# Designing an antibody Fv against an RNA-binding S4 domain-containing protein

The target is an RNA-binding S4 domain-containing protein from the FCB group.

Target sequence: MMRLDLYLKRCCLTKQRSEAKRACDNGIVEVDGQTAKAGRPVKVGQRLSISFLDQYLEVEITGLPMRNVSKTDARTYYEILRDDEREATDF

Starting Fv, numbered sequentially along each chain: VH: EVQLVESGGGVVQPGGSLRLSCVASGFTSFIQRHNWVRQAPGKGLEWVAFVRDLLGKKYYAESVRGRFTISRDDSKNTVFLQMDSLRPEDTAIYYCAKDSYDFELGLFSPHMGHWGQGTLVTVSS VL: QSALTQPASVSGSPGQSITISCTGTTSDIEKLKRISWYQQHPGKAPKAIIFDGKYRASGISNRFSGSKFGNTASLTISGLQAEDEADYYCAARIKKSIDLFGGGTKVTVL

Co-folded model of the target and the binder:
């Protein structure tokens, strides 16, 4: 298993672990439909979603990167289920 | 360090084509838009197009739809703007701009925080 | 063409405050929810200064502030300095397409 914040960073879904932590603290990251904290362990087969202001991203975890990987290789660790544009709204 | 470098500008006749490139470095996230913004001489800014990294959704200003094509080469961190059927009103400095966001206040509101220095396109007889 | 209307120019003396307005049309009122402001010096690329209506971009002086009043977004520059002489653009970000820029405002420091 791997911490959620490390997974987000290594898969290039956030730029840094600190941004992954802030995303989790603001309640925009869910694992299997439940709001998740940065230290939540994640595993293969779980569904991860991120509700950015202008983008909704939902993926299925297909692997856990055991070290930093390239942006291209990061794509191999999940399957994109949804990648939608969102209309900007109030926070 | 984040850098954006545009190239491929030049002088072309109406009806001609050019391909612009924007090489990006220091970006390690998929959650941003890659934008082209242009500015005609003495005029304001006009957004032209963006592409996203993941599924690569593409959006165009109505003024360029059907004539311009945005694309990317993931292996080279490069975004392209293929400009066909060029018109004199397409004469402008073309900027590459990439989104950033600020988590300092818990905000995830993206804005164009990174800009290249631009490349000039002149469409004239 | 721009659905965001800005005054063509605004001027002020060093040390004073100036305000630049950005007004949407009735059909574009939704675009004022997420206003950004960009500064552009002559011959330079634009630089983000305000995002989401009121928050300063990284490294931007607290002399710059953004606000909204009715259908008008505003950029205020306090303690006006010579280096603030530039063009300023508001922009709205909307779903599925376009950062819509205002026509720009030239700020002159007298």

All structures and binding effects described here come from computer modelling, not from measurement.

## 1. VH position 50

The first mutant changes F to P at position 50 of VH, and it ranks lower than the starting design, our initial reference. F50, in CDR-H2, lies against the target's E85. With proline, the model finds no reliable binding arrangement. Losing both the aromatic ring and a backbone NH may unsettle the base of the loop.

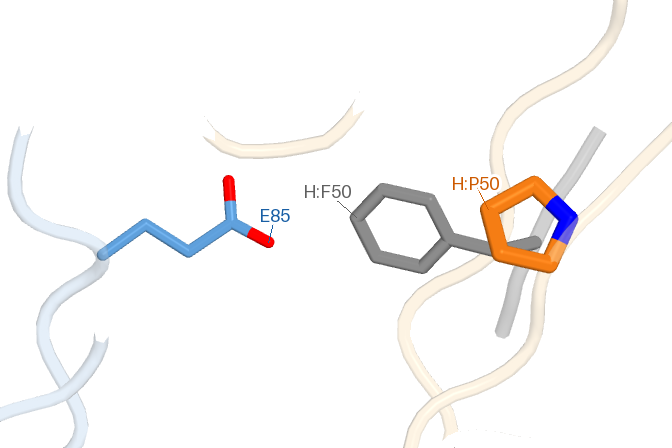
VH F50P near target E85, with the old side chain in gray, the new one in orange and target residues in blue. The close-ups each come from a single predicted structure, whose polar contacts are dashed; the text follows the consensus of the predictions, so the two can differ.

## 2. VL position 34

Substituting R to S at position 34 of VL decreases predicted affinity. This CDR-L1 arginine reaches the target's L53, A88 and F91, whereas serine only grazes A88. Nearby, VH R33 gains a salt bridge to target D54, while VH R52 trades its own bridge to D54 for one to D83. Serine is probably too short to cover the nonpolar patch.

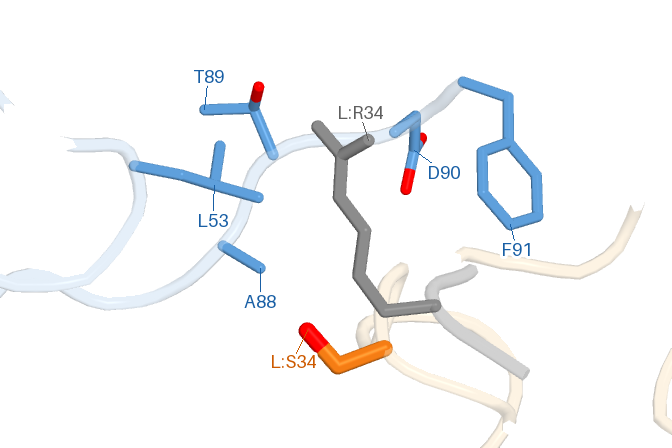
VL R34S with target L53, A88, T89, D90 and F91.

## 3. VL position 95

With K to Y at position 95 of VL, the ranking is essentially unchanged, and the reference stays. The CDR-L3 lysine rests against the target's E87, while tyrosine makes no lasting contact. Although the charges are complementary, this contact appears to contribute little.

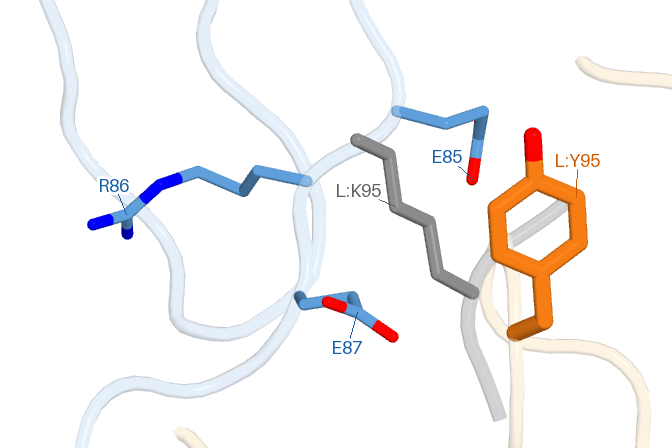
VL K95Y with target E85, R86 and E87.

## 4. VH position 33

The predicted effect of R to K at position 33 of VH is positive. In the reference, this CDR-H1 arginine has no consistent partner on the target. Lysine forms a salt bridge with target D54, and VH Y101 comes to rest on target F52. The charge is conserved, so the smaller end group may simply fit better beside the aspartate. This mutant becomes the reference.

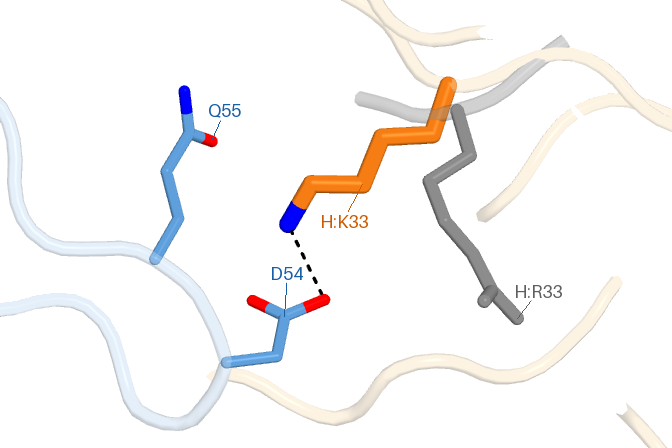
VH R33K with target D54 and Q55.

## 5. VH position 53

A mutant with D to H at position 53 of VH is inferior by the score. The CDR-H2 aspartate forms a salt bridge with the target's K71, but histidine merely brushes R75. VH F27 and T28 pick up contacts with target T14 and K71, respectively, evidently without making up the loss. A negative charge seems to suit this basic part of the target.

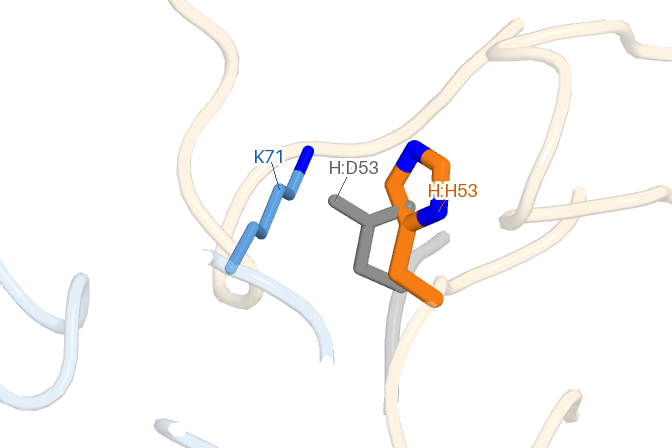
VH D53H with target K71.

## 6. VH position 101

Changing Y to L at position 101 of VH gives a mutant predicted to bind more weakly. The CDR-H3 tyrosine packs against the target's F52, and leucine does not maintain any contact, although VH I31 gains one with target L13. Hydrophobicity alone appears insufficient: the position probably needs the reach and flat face of a ring.

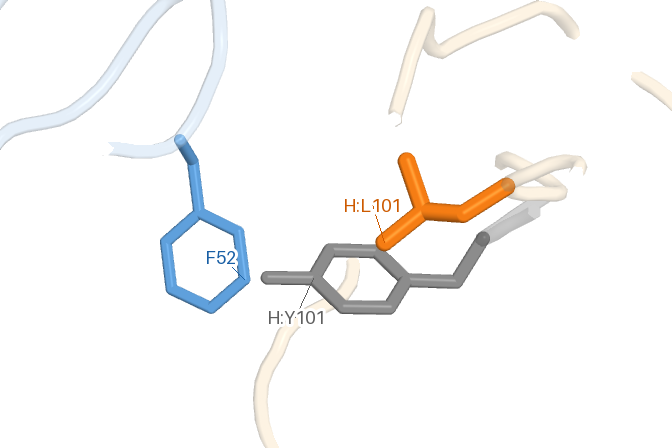
VH Y101L with target F52.

## 7. VL position 33

The substitution K to L at position 33 of VL has a neutral predicted effect and is not kept. In CDR-L1, lysine touches the target's T89, while leucine spreads across A88, T89 and D90. VH S29, I31 and F103 also add contacts. The wider footprint does not explain the outcome, a reminder that more contact need not mean a better design.

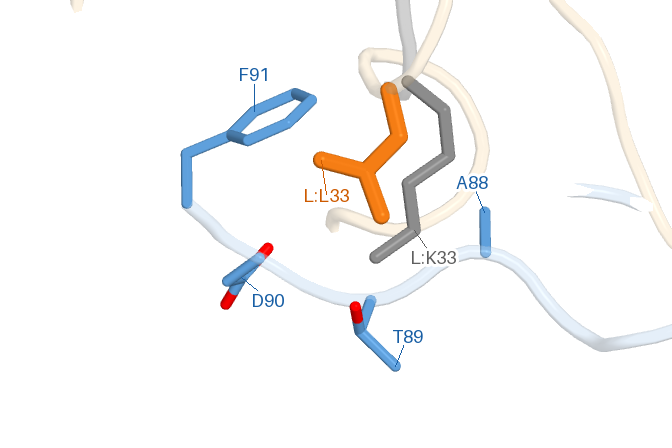
VL K33L with target A88, T89, D90 and F91.

## 8. VH position 52

Predicted affinity decreases sharply with R to Y at position 52 of VH. In the reference, this CDR-H2 arginine lies along the target's Q55 and holds D83 through a salt bridge and a hydrogen bond to its backbone. The tyrosine mutant cannot be placed on the target with confidence. The surrounding surface is acidic, and a rigid, neutral ring is probably a poor replacement for a long, charged hydrogen-bond donor.

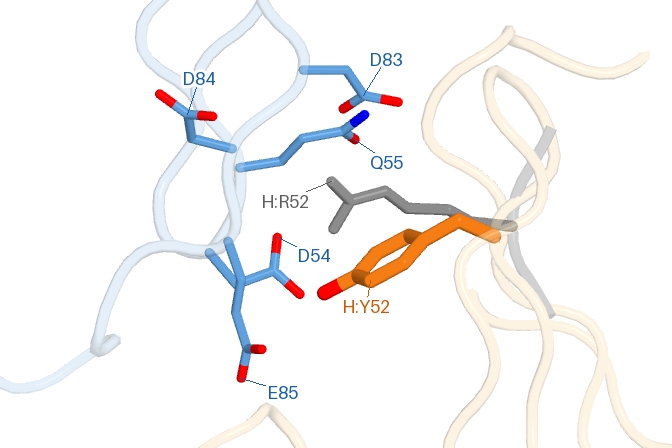
VH R52Y with target D54, Q55, D83, D84 and E85.

## 9. VH positions 52 and 59

This mutant combines R to S at position 52 with Y to F at position 59, both in CDR-H2 of VH, and it ranks far lower. Serine retains none of the arginine's contacts with target Q55 and D83. Phenylalanine lacks the hydroxyl with which Y59 hydrogen-bonds to target E85, and it loses the packing there too. The two effects cannot be separated, although the result agrees with mutant 8 in suggesting that R52 is important.

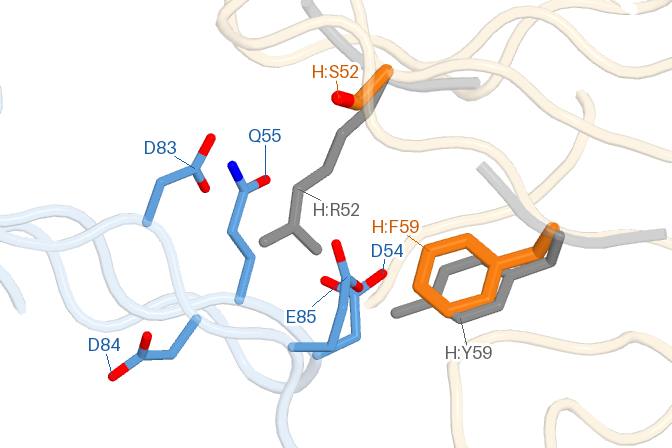
VH R52S and Y59F with target D54, Q55, D83, D84 and E85.

## 10. VH position 55

After L to T at position 55 of VH, the design is predicted to bind more tightly. Both residues pack against the target's I80 and D83 from CDR-H2. Leucine hydrogen-bonds to D83 through its backbone, whereas threonine can use its side-chain hydroxyl. A small residue with both a methyl and a hydroxyl plausibly suits this boundary between nonpolar and acidic surface. VH S29 and I31 also gain packing on the target's L13 to K15 stretch. The new reference carries VH K33 and T55.

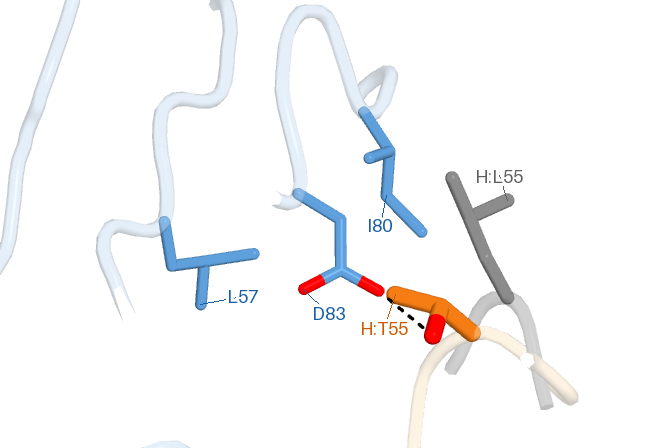
VH L55T with target L57, I80 and D83.

## 11. VH positions 57 and 110

Together, K to H at position 57 and P to Y at position 110 of VH have a negative predicted effect. In CDR-H2, lysine hydrogen-bonds to the backbone of target D83, and histidine still bonds to that residue and packs against it. In CDR-H3, proline sits on target D54, while tyrosine only skims D54 and F52. VH F108 also loses contact with target R22. Either a reshaped CDR-H3 or the loss of charge near D83 could be responsible.

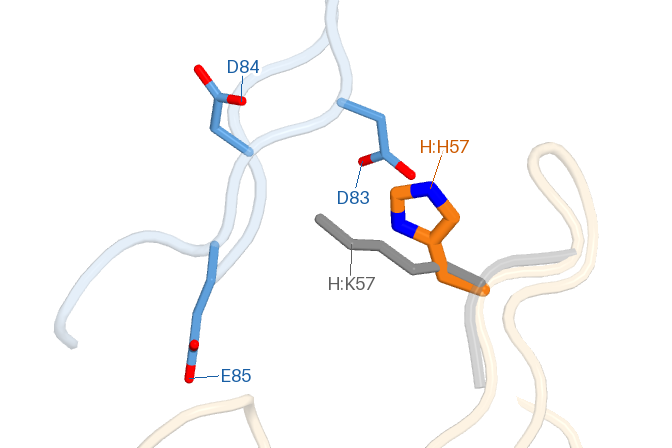
VH K57H with target D83, D84 and E85.

## 12. VH position 107 and VL position 93

Pairing L to V at position 107 of VH with R to Y at position 93 of VL makes the mutant superior by the score. In CDR-H3, the shorter valine gives up the leucine's contact with target F91. In CDR-L3, arginine's salt bridge to target D54 is replaced by a tyrosine that packs on D54 and A88 and hydrogen-bonds to the backbone of R86.

Meanwhile, VH K33 regains its salt bridge to D54, which had lapsed in the reference, and VH Y101 and F103 add packing on target D54 and A23, respectively. Tyrosine may relieve crowding of positive charges around D54, but neither substitution is tested alone. Both pass into the reference.

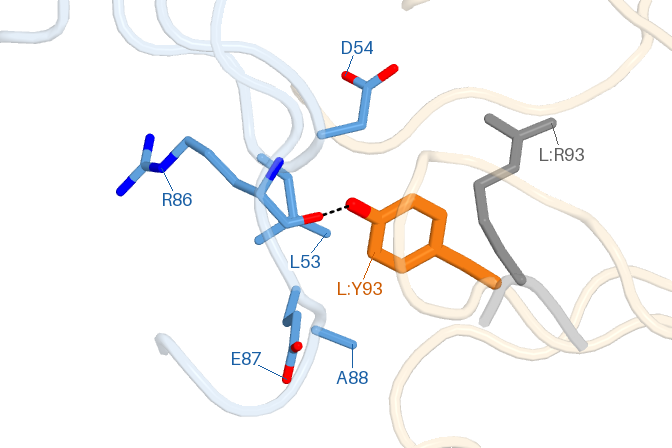
VL R93Y with target L53, D54, R86, E87 and A88.

## 13. VH position 31

The mutant with I to L at position 31 of VH ranks about level with the reference and is not adopted. Both isomers pack on the target's L13 and F52 from CDR-H1, and leucine also reaches T14. Elsewhere, VH K33 loses its bridge to target D54, and the backbone of VH E104 loses its hydrogen bond to target R22. These changes may offset each other, and the nonpolar site seems to accept either shape.

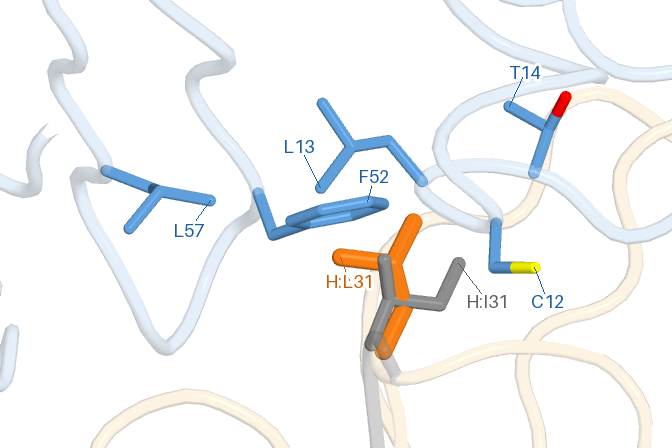
VH I31L with target C12, L13, T14, F52 and L57.

## 14. VH position 108

Substituting F to I at position 108 of VH lowers predicted affinity. This CDR-H3 phenylalanine nestles among the target's A23, N26, I28 and F52, and its backbone hydrogen-bonds to that of L53. Isoleucine keeps only a glancing contact with L53. VH Y101 and F103 lose packing as well, while VH L105 moves onto target E19 and A23. The ring probably both fills this site and holds the loop in position.

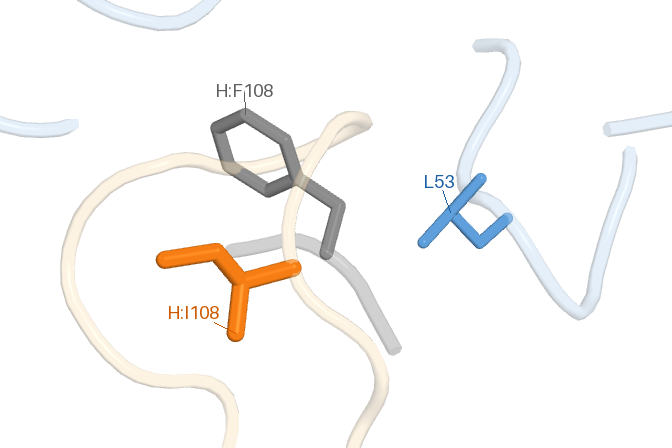
VH F108I with target L53, with the old binder laid onto the new pose.

## 15. VH positions 29 and 30

With S to Y at position 29 and F to I at position 30 of VH, the mutant ranks lower. Both lie in CDR-H1. Tyrosine keeps the serine's packing on target T14 and K15 and adds C12, but the backbone hydrogen bond to K71 disappears. Isoleucine preserves the phenylalanine's backbone bond to target C12 and its packing on C12 and K71, yet no longer reaches R75. Either loss could account for the outcome.

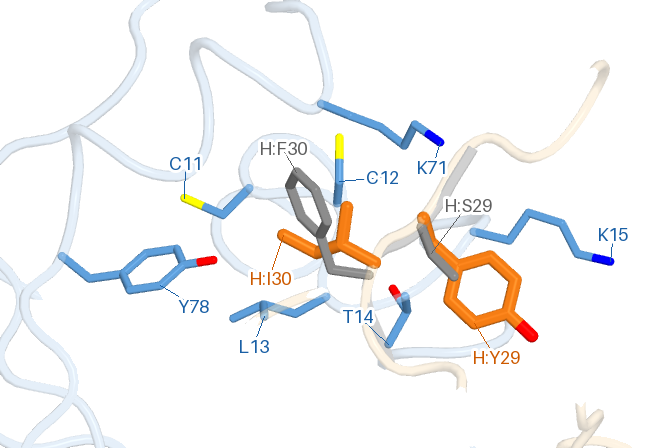
VH S29Y and F30I with target C11, C12, L13, T14, K15, K71 and Y78.

## The best design

Mutant 12 is the best overall. It carries VH R33K, L55T and L107V together with VL R93Y, ranks far higher than the starting design, and has a confidently modelled interface.

Final sequence: VH: EVQLVESGGGVVQPGGSLRLSCVASGFTSFIQKHNWVRQAPGKGLEWVAFVRDLTGKKYYAESVRGRFTISRDDSKNTVFLQMDSLRPEDTAIYYCAKDSYDFELGVFSPHMGHWGQGTLVTVSS VL: QSALTQPASVSGSPGQSITISCTGTTSDIEKLKRISWYQQHPGKAPKAIIFDGKYRASGISNRFSGSKFGNTASLTISGLQAEDEADYYCAAYIKKSIDLFGGGTKVTVL

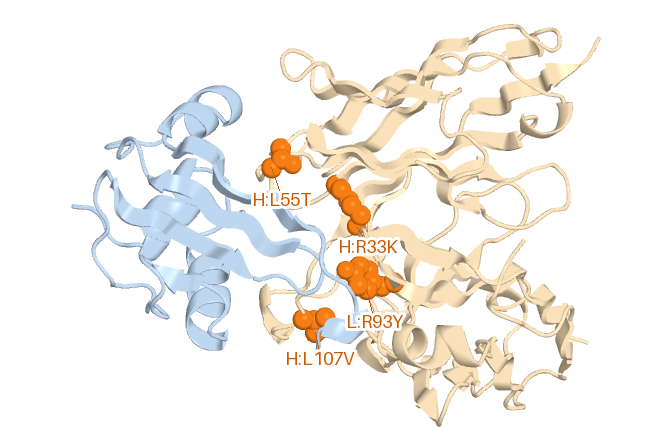
The final complex, with the target in pale blue, the binder in pale orange and side chains that differ from the start as orange spheres.

## What the target wants from a binder

At the target's acidic surface of D54, D83 and E85, the predictions favor well-placed positive charges and hydrogen-bond donors. VH R52 appears central, and in the final model it bridges D54 and E85. It is supported by lysine at VH 33 and threonine at VH 55. More positive charge is not always preferred, since the best design has tyrosine at VL 93. Near the target's basic K71, aspartate is favored at VH 53.

Around the target's A23, I28 and F52, the predictions favor aromatic rings at VH 101 and 108, with a branched aliphatic residue at VH 31 against L13 and F52. They also favor keeping the long arginine at VL 34 beside target L53, and VH S29 and F30 as a pair along the target's C12 to K15 stretch. VL 33 and 95 tolerate the substitutions tried.

The changes to avoid, by these predictions, are removing VH R52, placing proline at VH 50, exchanging the rings at VH 101 or 108 for aliphatic side chains, and replacing VH K57 and P110 together with histidine and tyrosine.